The target is the HTH-type transcriptional regulator IscR from Serratia rubidaea.

Target sequence: MQIISRNRHAIMIMLYLARHPGRAASTTEIGAELGISVSYLEQLFTVLRRDGLVRSVRGPGGGYLLVKPADEITVAELFVPFRKDADVKHELSAASAEFVALWAQFCQQANQFFSTLTLAQIAGVAAPAGRLPHPAGG

Starting binder sequence: MSREITFEELREMAEEFFEKLREVYEESLYGDDDDDDELDYLEVILFLLREYGESYEERARRA

Co-folded model of the target and the binder:
């Protein structure tokens, strides 16, 4: 069973862009770094661009950039392209009312938690082993 | 403003729900198209929590 979702791969792309600011990153470059096919990356970038998380740069040496600095993108925003409203529409027909209520609380708490975190923080802004992504220069 | 929920607490909750929903997922294996959304949501949450915590510790350890 393959359970690595499009959403997880899209977030890996966003983390990569956050860690390499300052210039457009091509799908070939990102694919080589993350082990993801270029064809799949193009599909993911179509979604990310439609939802306003990345922008493309045309021409030779083109690629993709975050639309705004990684410290201005909340982690909660990363869920919007991949989720419509799973918490509300989710039906656990075999689940107890107690479980459904706990699930709803969990989703609210997760959303609150990720609304206070930025993409830069998840990308490891405080990681001493590597360079921290920065909008002005990496 | 004040964040009472730690990443450890959220991770524990997510792991508990993932186990519970995995049981439901196996039961509904034949109706996969719409039923996998909550497992996907949990997988993404667990991935992000792992990146946040492991990125901090793992990078320091590997350096």
């Amino acid at each position: 069973m393959q359970i690595i979702s499009r959403n997880r791969h899209a977030i890996m792309i966003m983390l990569y862009l956050a860690r390499h600011p300052g210039r457009a990153a091509s799908t070939t470059e990102i694919g080589a770094e993350l082990g993801i096919s270029v064809s799949y990356l193009e599909q993911l970038f179509t979604v990310l661009r439609r939802d306003g998380l990345v922008r493309s740069v045309r021409g030779p040496g083109g690629g993709y950039l975050l639309v705004k600095p990684a410290d201005e993108i909340t982690v909660a925003e990363l869920f919007v392209p991949f989720r419509k409203d799973a918490d509300v529409k989710h039906e656990l027909s075999a689940a107890s009312a107690e479980f459904v209520a706990l699930w709803a609380q969990f989703c609210q708490q997760a959303n609150q938690f990720f609304s206070t975190l930025t993409l830069a923080q998840i990308a490891g802004v405080a990681a001493p082993a590597g360079r921290l992504p920065h909008p002005a220069g990496g | 403003m004040s964040r009472e929920i730690t990443f450890e607490e959220l991770r524990e909750m997510a792991e508990e729900f993932f186990e519970k929903l995995r049981e439901v997922y196996e039961e509904s294996l034949y109706g996969d198209d719409d039923d996998d959304d909550e497992l996907d949501y949990l997988e993404v949450i667990l991935f992000l929590l792992r990146e946040y915590g492991e990125s901090y510790e793992e990078r320091a350890r590997r350096a």

All structures and binding effects described here are predicted by computation, and none is a laboratory measurement.

## Round 1

The binder receives L10F+E51Y+Y52K. Its L10 lies against target F106, A110, F113 and F114, its E51 contacts target L15 and forms a salt bridge with R19, and its Y52 meets target L117, Q121 and I122. The variant is predicted to fall far short of the parent sequence, here the starting design. No reliable complex emerges. Crowding at position 10, the missing salt bridge and a charge facing nonpolar residues could each contribute.

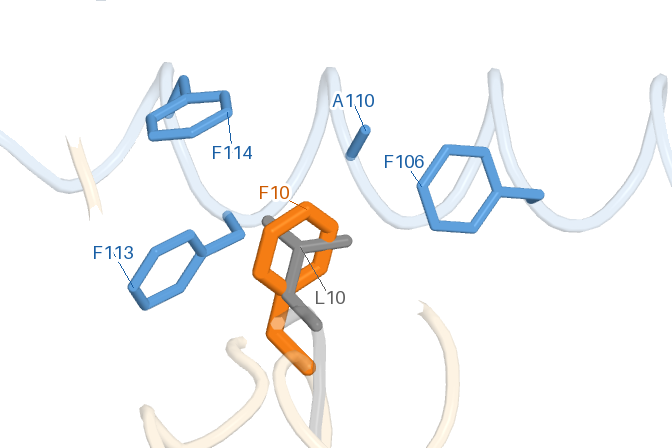
L10F beside target F106, A110, F113 and F114, with the old side chain gray, the new one orange and the target blue. Dashes in these pictures mark polar contacts in a single prediction; the text goes by what most predictions agree on, which may be fewer bonds.

## Round 2

In F17D+E51Q+R59H, binder F17 starts against target F99, L102, W103 and F106, E51 pairs with target R19, and R59 grazes target G124. Binding is expected to decrease, and the placement becomes uncertain. A plausible cause is the exchange of a phenyl ring for a carboxylate on an aromatic surface.

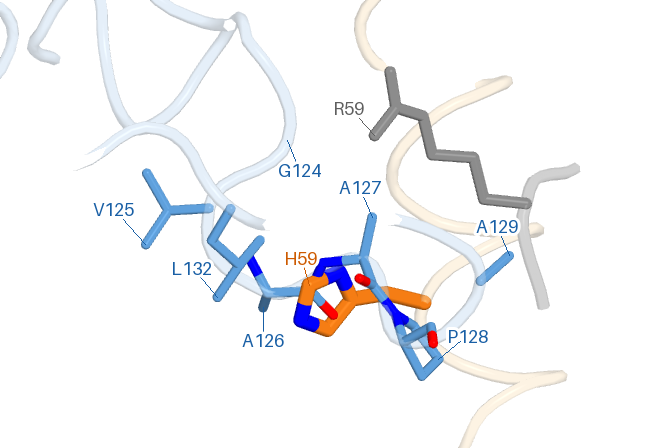
R59H overlaid on the parent pose, near target G124 to A129.

## Round 3

I5N+A60I alters binder I5, a loop residue touching target Q109, and A60, which has no persistent contact. The predicted outcome is essentially unchanged affinity, so the parent sequence stays. Neither new residue engages the target. The binder shifts, its R3 reaching target L117 and its D40 losing hydrogen bonds to target S5 and N7. The original I5 contact appears dispensable.

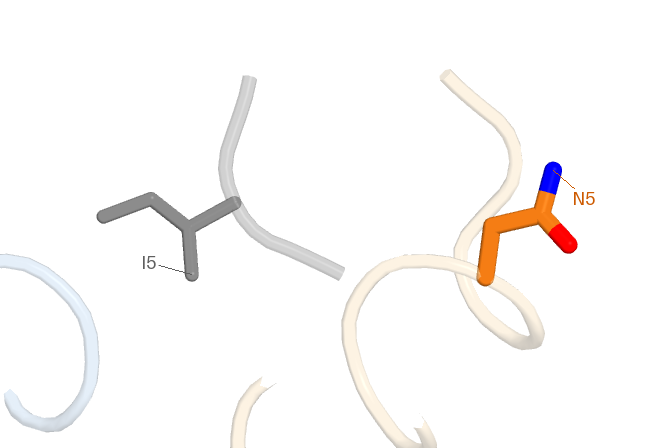
I5N, with the parent binder overlaid on the new pose.

## Round 4

Y25E+E38K+F47V replaces binder Y25, which makes no steady contact, E38, which rests on target W103, and F47, which covers target R8, I11, M12 and L15. In the model, the combination likely leaves complex formation unaffected, and it is not kept. In a shifted pose, binder V47 only brushes target M12, while K38 meets target F99 and W103. Gains elsewhere may offset the lost ring.

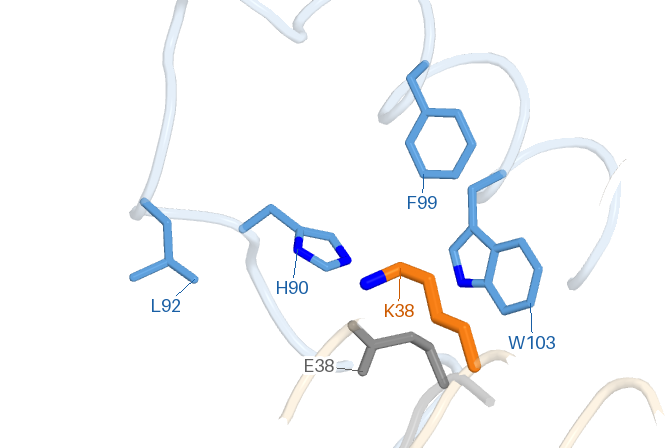
E38K with target H90, L92, F99 and W103.

## Round 5

L10P+L42Q changes two binder leucines that share target F106, with L10 also contacting target F113 and F114, and L42 target W103. The predicted hold on the target is much looser, with no dependable pose. Proline probably disrupts the first helix, and glutamine is a polar substitute on a nonpolar patch.

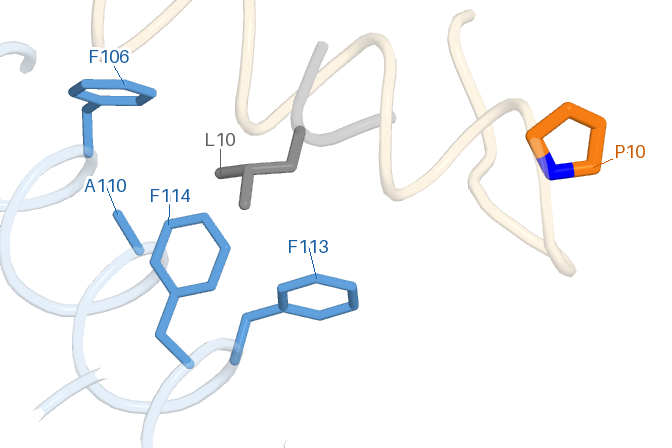
L10P overlaid on the parent pose, with target F106, A110, F113 and F114.

## Round 6

A14N+E51L+R59M+A63I involves binder A14, set against target F106, and E51, the partner of target R19. Binder R59 skims target G124, and A63 is free. This binder is predicted to underperform the parent sequence by a wide margin and finds no clear position. Asparagine may be too large beside target F106, and leucine cannot sustain the salt bridge.

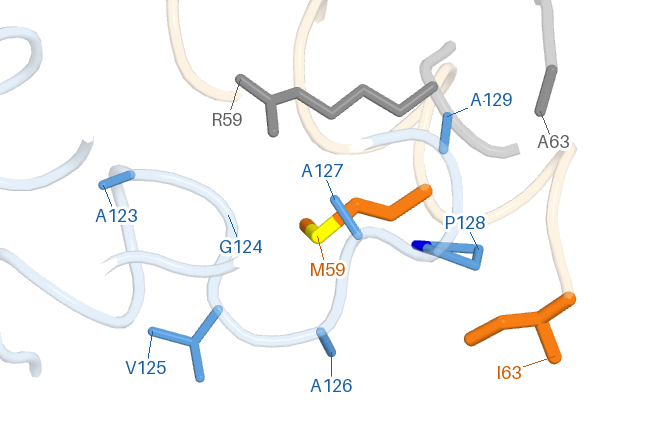
R59M+A63I overlaid on the parent pose, beside target A123 to A129.

## Round 7

Y41H+F47R exchanges two rings on the binder's second helix. Y41 contacts target F79, R83, W103 and C107, and F47 spans target R8, I11, M12 and L15. Binding is expected to drop sharply, and the complex cannot be modelled with confidence. Histidine offers less nonpolar surface, and arginine may be repelled by target R8.

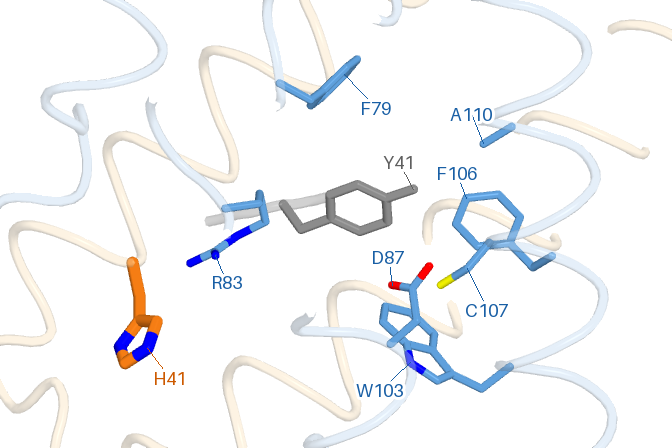
Y41H overlaid on the parent pose, among target F79, R83, W103 and C107.

## Round 8

Before I5M+F47E+Y52I, binder I5 touches target Q109, F47 covers target I11, M12 and L15, and Y52 lies on target L117, Q121 and I122. The prediction is a loss of affinity, without a trustworthy pose. Glutamate could complement nearby target R8, but probably suits the nonpolar residues poorly, and isoleucine lacks the reach of tyrosine.

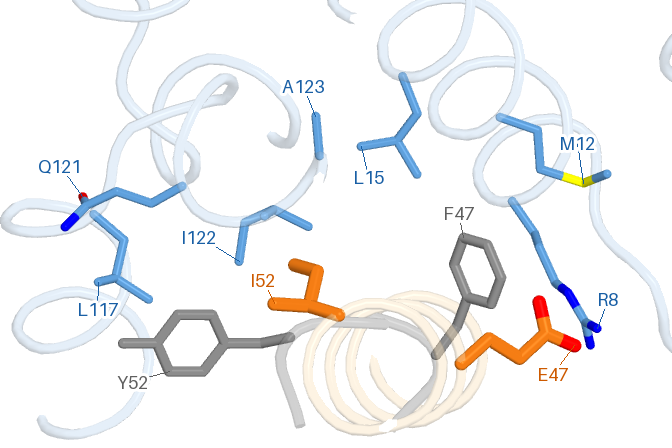
Y52I+F47E overlaid on the parent pose, with target R8, M12, L15, L117 and I122.

## Round 9

In T6K+L42I+S55F+Y56V, only binder L42 has substantial contacts, with target W103 and F106. Binder T6 brushes target F113, S55 brushes target I122 and G124, and Y56 has no steady partner. The combination likely disfavors complex formation, and its computed placement is uncertain. Branching near the backbone at position 42 or bulk at 55 may fit badly.

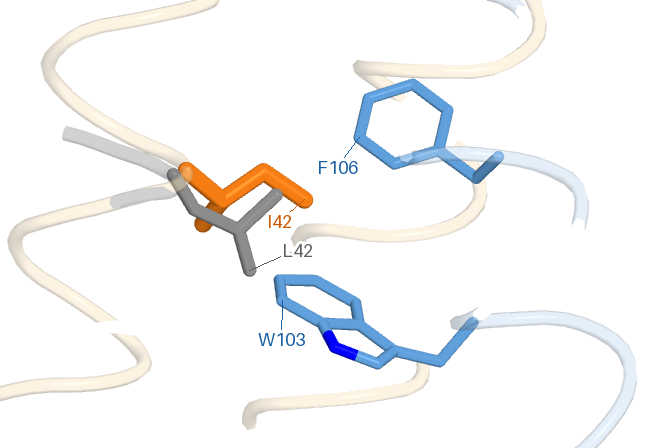
L42I with target W103 and F106.

## Round 10

I45Y+E51M alters binder I45, nestled among target F79, F106 and F114, and E51, which pairs with target R19. The predicted grip is looser than that of the parent sequence, with no firm pose. Tyrosine may overfill the space between the phenylalanines. Every variant so far lacking the E51 salt bridge has scored behind, though always alongside other changes.

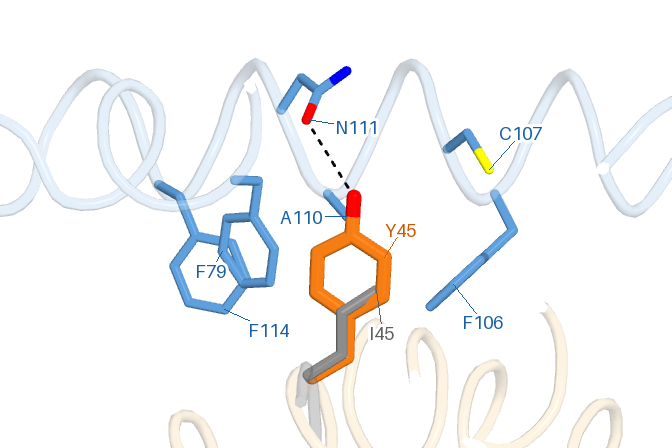
I45Y among target F79, F106, A110 and F114.

## Round 11

I5L+K20D+L42P+R59V changes binder residues that touch, respectively, target Q109, F99, the W103 and F106 pair and, faintly, G124. The variant is predicted to underperform the parent sequence and has no convincing placement. Proline within the second helix is the likeliest liability, since it cannot donate a backbone hydrogen bond.

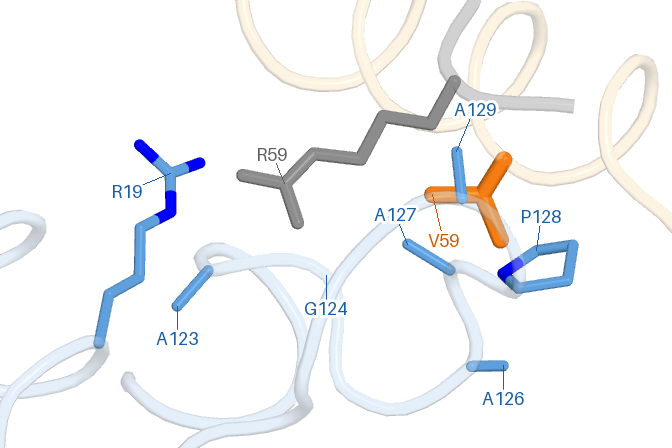
R59V overlaid on the parent pose, near target R19, A123 and G124.

## Round 12

K20R+F47Y replaces binder K20, which leans on target F99, and F47, which covers target R8, I11, M12 and L15. Binding is expected to increase, and this variant becomes the parent sequence. Binder Y47 retains all those contacts, R20 only grazes target F99, and binder Y41 gains target F82. A ring with a hydroxyl may suit a nonpolar patch edged by arginine, but the contacts do not establish which change helps.

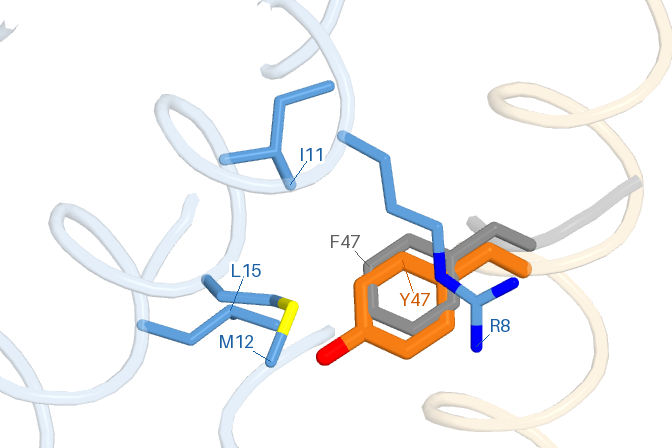
F47Y with target R8, I11, M12 and L15.

## Round 13

M13W+E43F+Y47Q acts on binder M13, next to target F106, on E43, which forms a salt bridge with target R8, and on the newly acquired Y47, over target R8, I11, M12 and L15. The predicted outcome is a large loss of affinity, with no reliable complex. Removing both the charge pair and the ring probably loosens the binder around target R8, and tryptophan may add crowding.

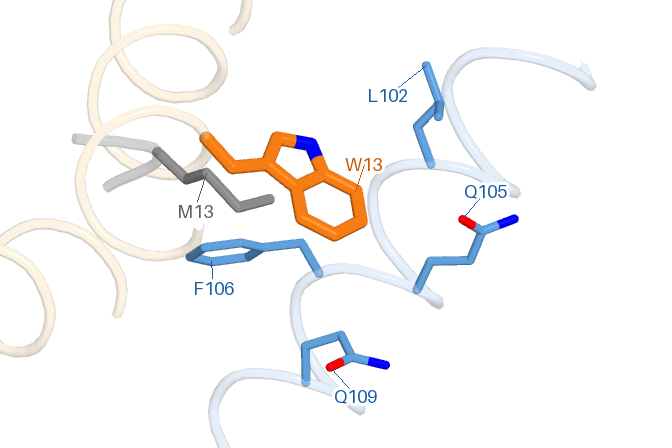
M13W with target L102, Q105, F106 and Q109.

## Round 14

For E26Y+Y41F+V44L, binder E26 starts without a steady contact, Y41 meets target F79, F82, W103 and C107, and V44 meets target N7, R8, I11 and F79. According to the model, these changes likely disfavor complex formation. Binder Y26 stays free, F41 loses target F82 and C107, and L44 loses target R8. Binder D37 and E38 also approach the like-charged target E91, so repulsion may compound the reduced packing.

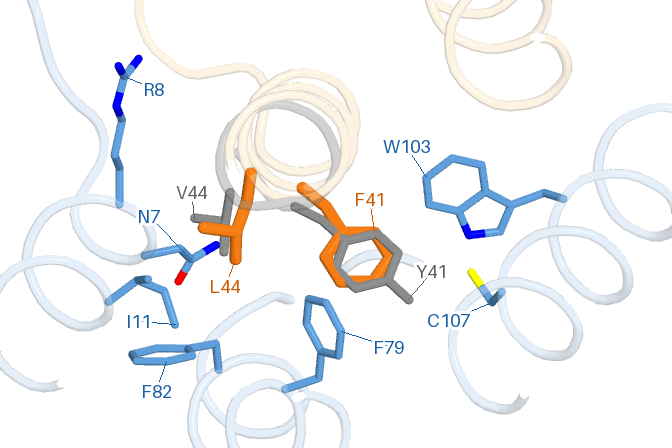
Y41F+V44L with target N7, R8, I11, F79, F82, W103 and C107.

## Round 15

V24M+D35I+D37N+S55V concerns the margins of the interface. Binder V24 and D35 have no steady contacts, D37 brushes target D85, and S55 brushes target Q121, I122 and G124. The predicted hold is tighter, and all four changes enter the parent sequence. Binder M24 reaches target A95 and F99, I35 grazes target L92, V55 rests on target G124, and N37 is free. Binder E38 gains a hydrogen bond to target W103. Added nonpolar contact and less negative charge near an acidic target loop could both contribute.

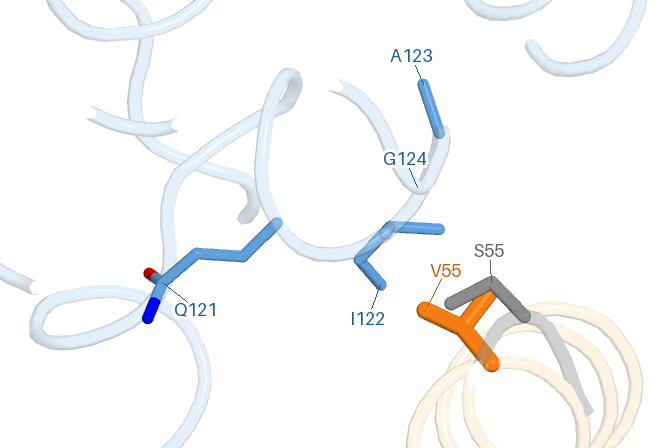
S55V beside target Q121, I122, A123 and G124.

## Round 16

F17I+D40Y+L48W changes binder F17, on target F99, L102, W103 and F106, D40, hydrogen bonded to target S5 and N7, and L48, among target I11, V75, F79 and F114. This binder is predicted to perform far below the parent sequence. Its I17 keeps the same partners, Y40 retains the bond to target N7, and W48 adds target L78 and I122. However, the pose shifts and the salt bridge from binder E43 to target R8 breaks. Tryptophan may wedge the surfaces apart even while touching more residues.

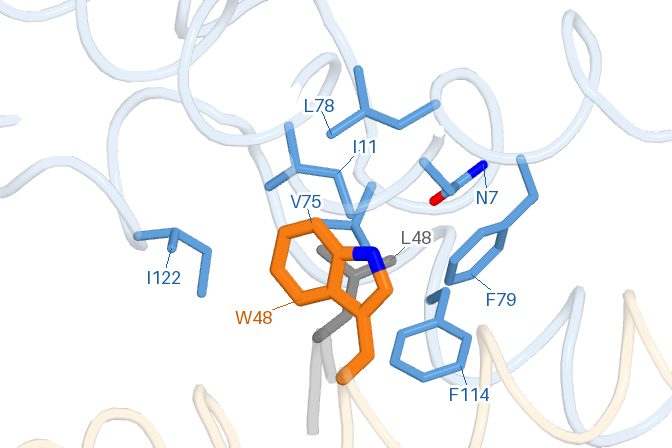
L48W with target I11, V75, L78, F79, F114 and I122.

## Round 17

In A14V+E38V+V55H, binder A14 adjoins target F106, E38 hydrogen bonds to target H90 and W103, and V55 contacts target G124. Binding is expected to decrease greatly. Binder V38 still touches target W103 but lacks both bonds, while V14 and H55 keep their partners. Binder L10, R20 and L21 lose target F106, F99 and W103, respectively, suggesting that the extra bulk at position 14 lifts the first helix away.

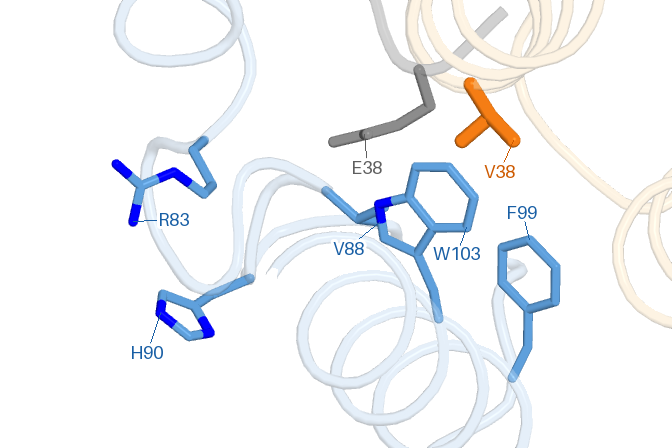
E38V with target R83, H90, F99 and W103.

## Round 18

M13K+D34G+E38S replaces binder M13, against target F106, D34, lightly touching target E91 and L92, and E38, bonded to target H90 and W103. The predicted outcome is a gain of affinity, and the variant becomes the parent sequence. Binder K13 keeps target F106 and adds a hydrogen bond to target Q109. Binder G34 still grazes the same residues, and S38 touches target W103 without the former bonds, which thus appear dispensable. The new bond and the removal of two acids near target E91 are both plausible causes.

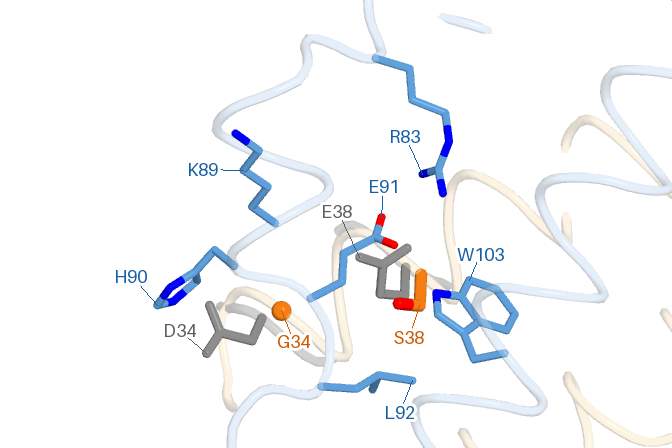
E38S+D34G with target H90, E91, L92 and W103.

## Round 19

K13R+E43Q+V44P alters binder K13, contacting target F106 and Q109, E43, paired with target R8, and V44, against target N7, R8 and F79. The computed result is that the combination likely disfavors complex formation strongly. Binder R13 preserves the lysine's interactions, but Q43 disengages, P44 retains only target F79, and binder Y41 loses F79. The missing salt bridge and a proline-distorted helix probably account for the decline.

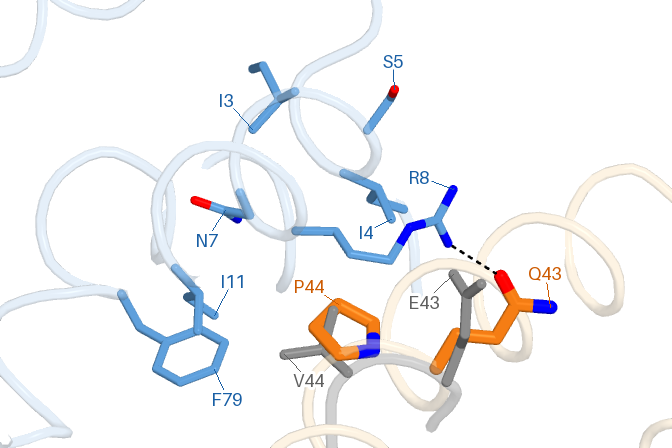
V44P+E43Q with target N7, R8, I11 and F79.

## Final design and target preferences

The best design comes from round 18 and carries M13K+K20R+V24M+D34G+D35I+D37N+E38S+F47Y+S55V. It is predicted to bind far better than the starting design, with a confidently modelled interface.

Final binder sequence: MSREITFEELREKAEEFFERLREMYEESLYGDDGIDNSLDYLEVILYLLREYGEVYEERARRA

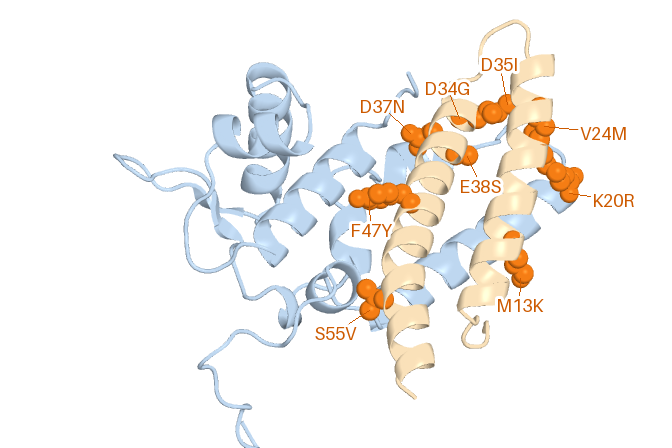
The final complex, with the target pale blue, the binder pale orange and side chains that differ from the start as orange spheres.

Because every round combines changes, the preferences at single positions are inferences. The predictions favor two intact helices presenting closely fitted nonpolar side chains to the target's aromatic surface of F79, F99, W103, F106, F113 and F114. On the binder's first helix, this means leucine at 10 and 21, a small alanine at 14 and phenylalanine at 17. On the second, it means tyrosine at 41 and the aliphatic L42, V44, I45 and L48, with Y47 over target I11, M12 and L15, and Y52 against target L117 and I122.

Around this core, the predictions favor binder glutamates at 43 and 51 opposite target R8 and R19, a lysine at 13 reaching target Q109, a methionine at 24 reaching target F99, and fewer acids at binder positions 34 to 38 near target E91. They disfavor proline within either helix, bulkier residues at binder positions 10, 14, 45 and 48, and charged or strongly polar replacements at 17, 42 and 47.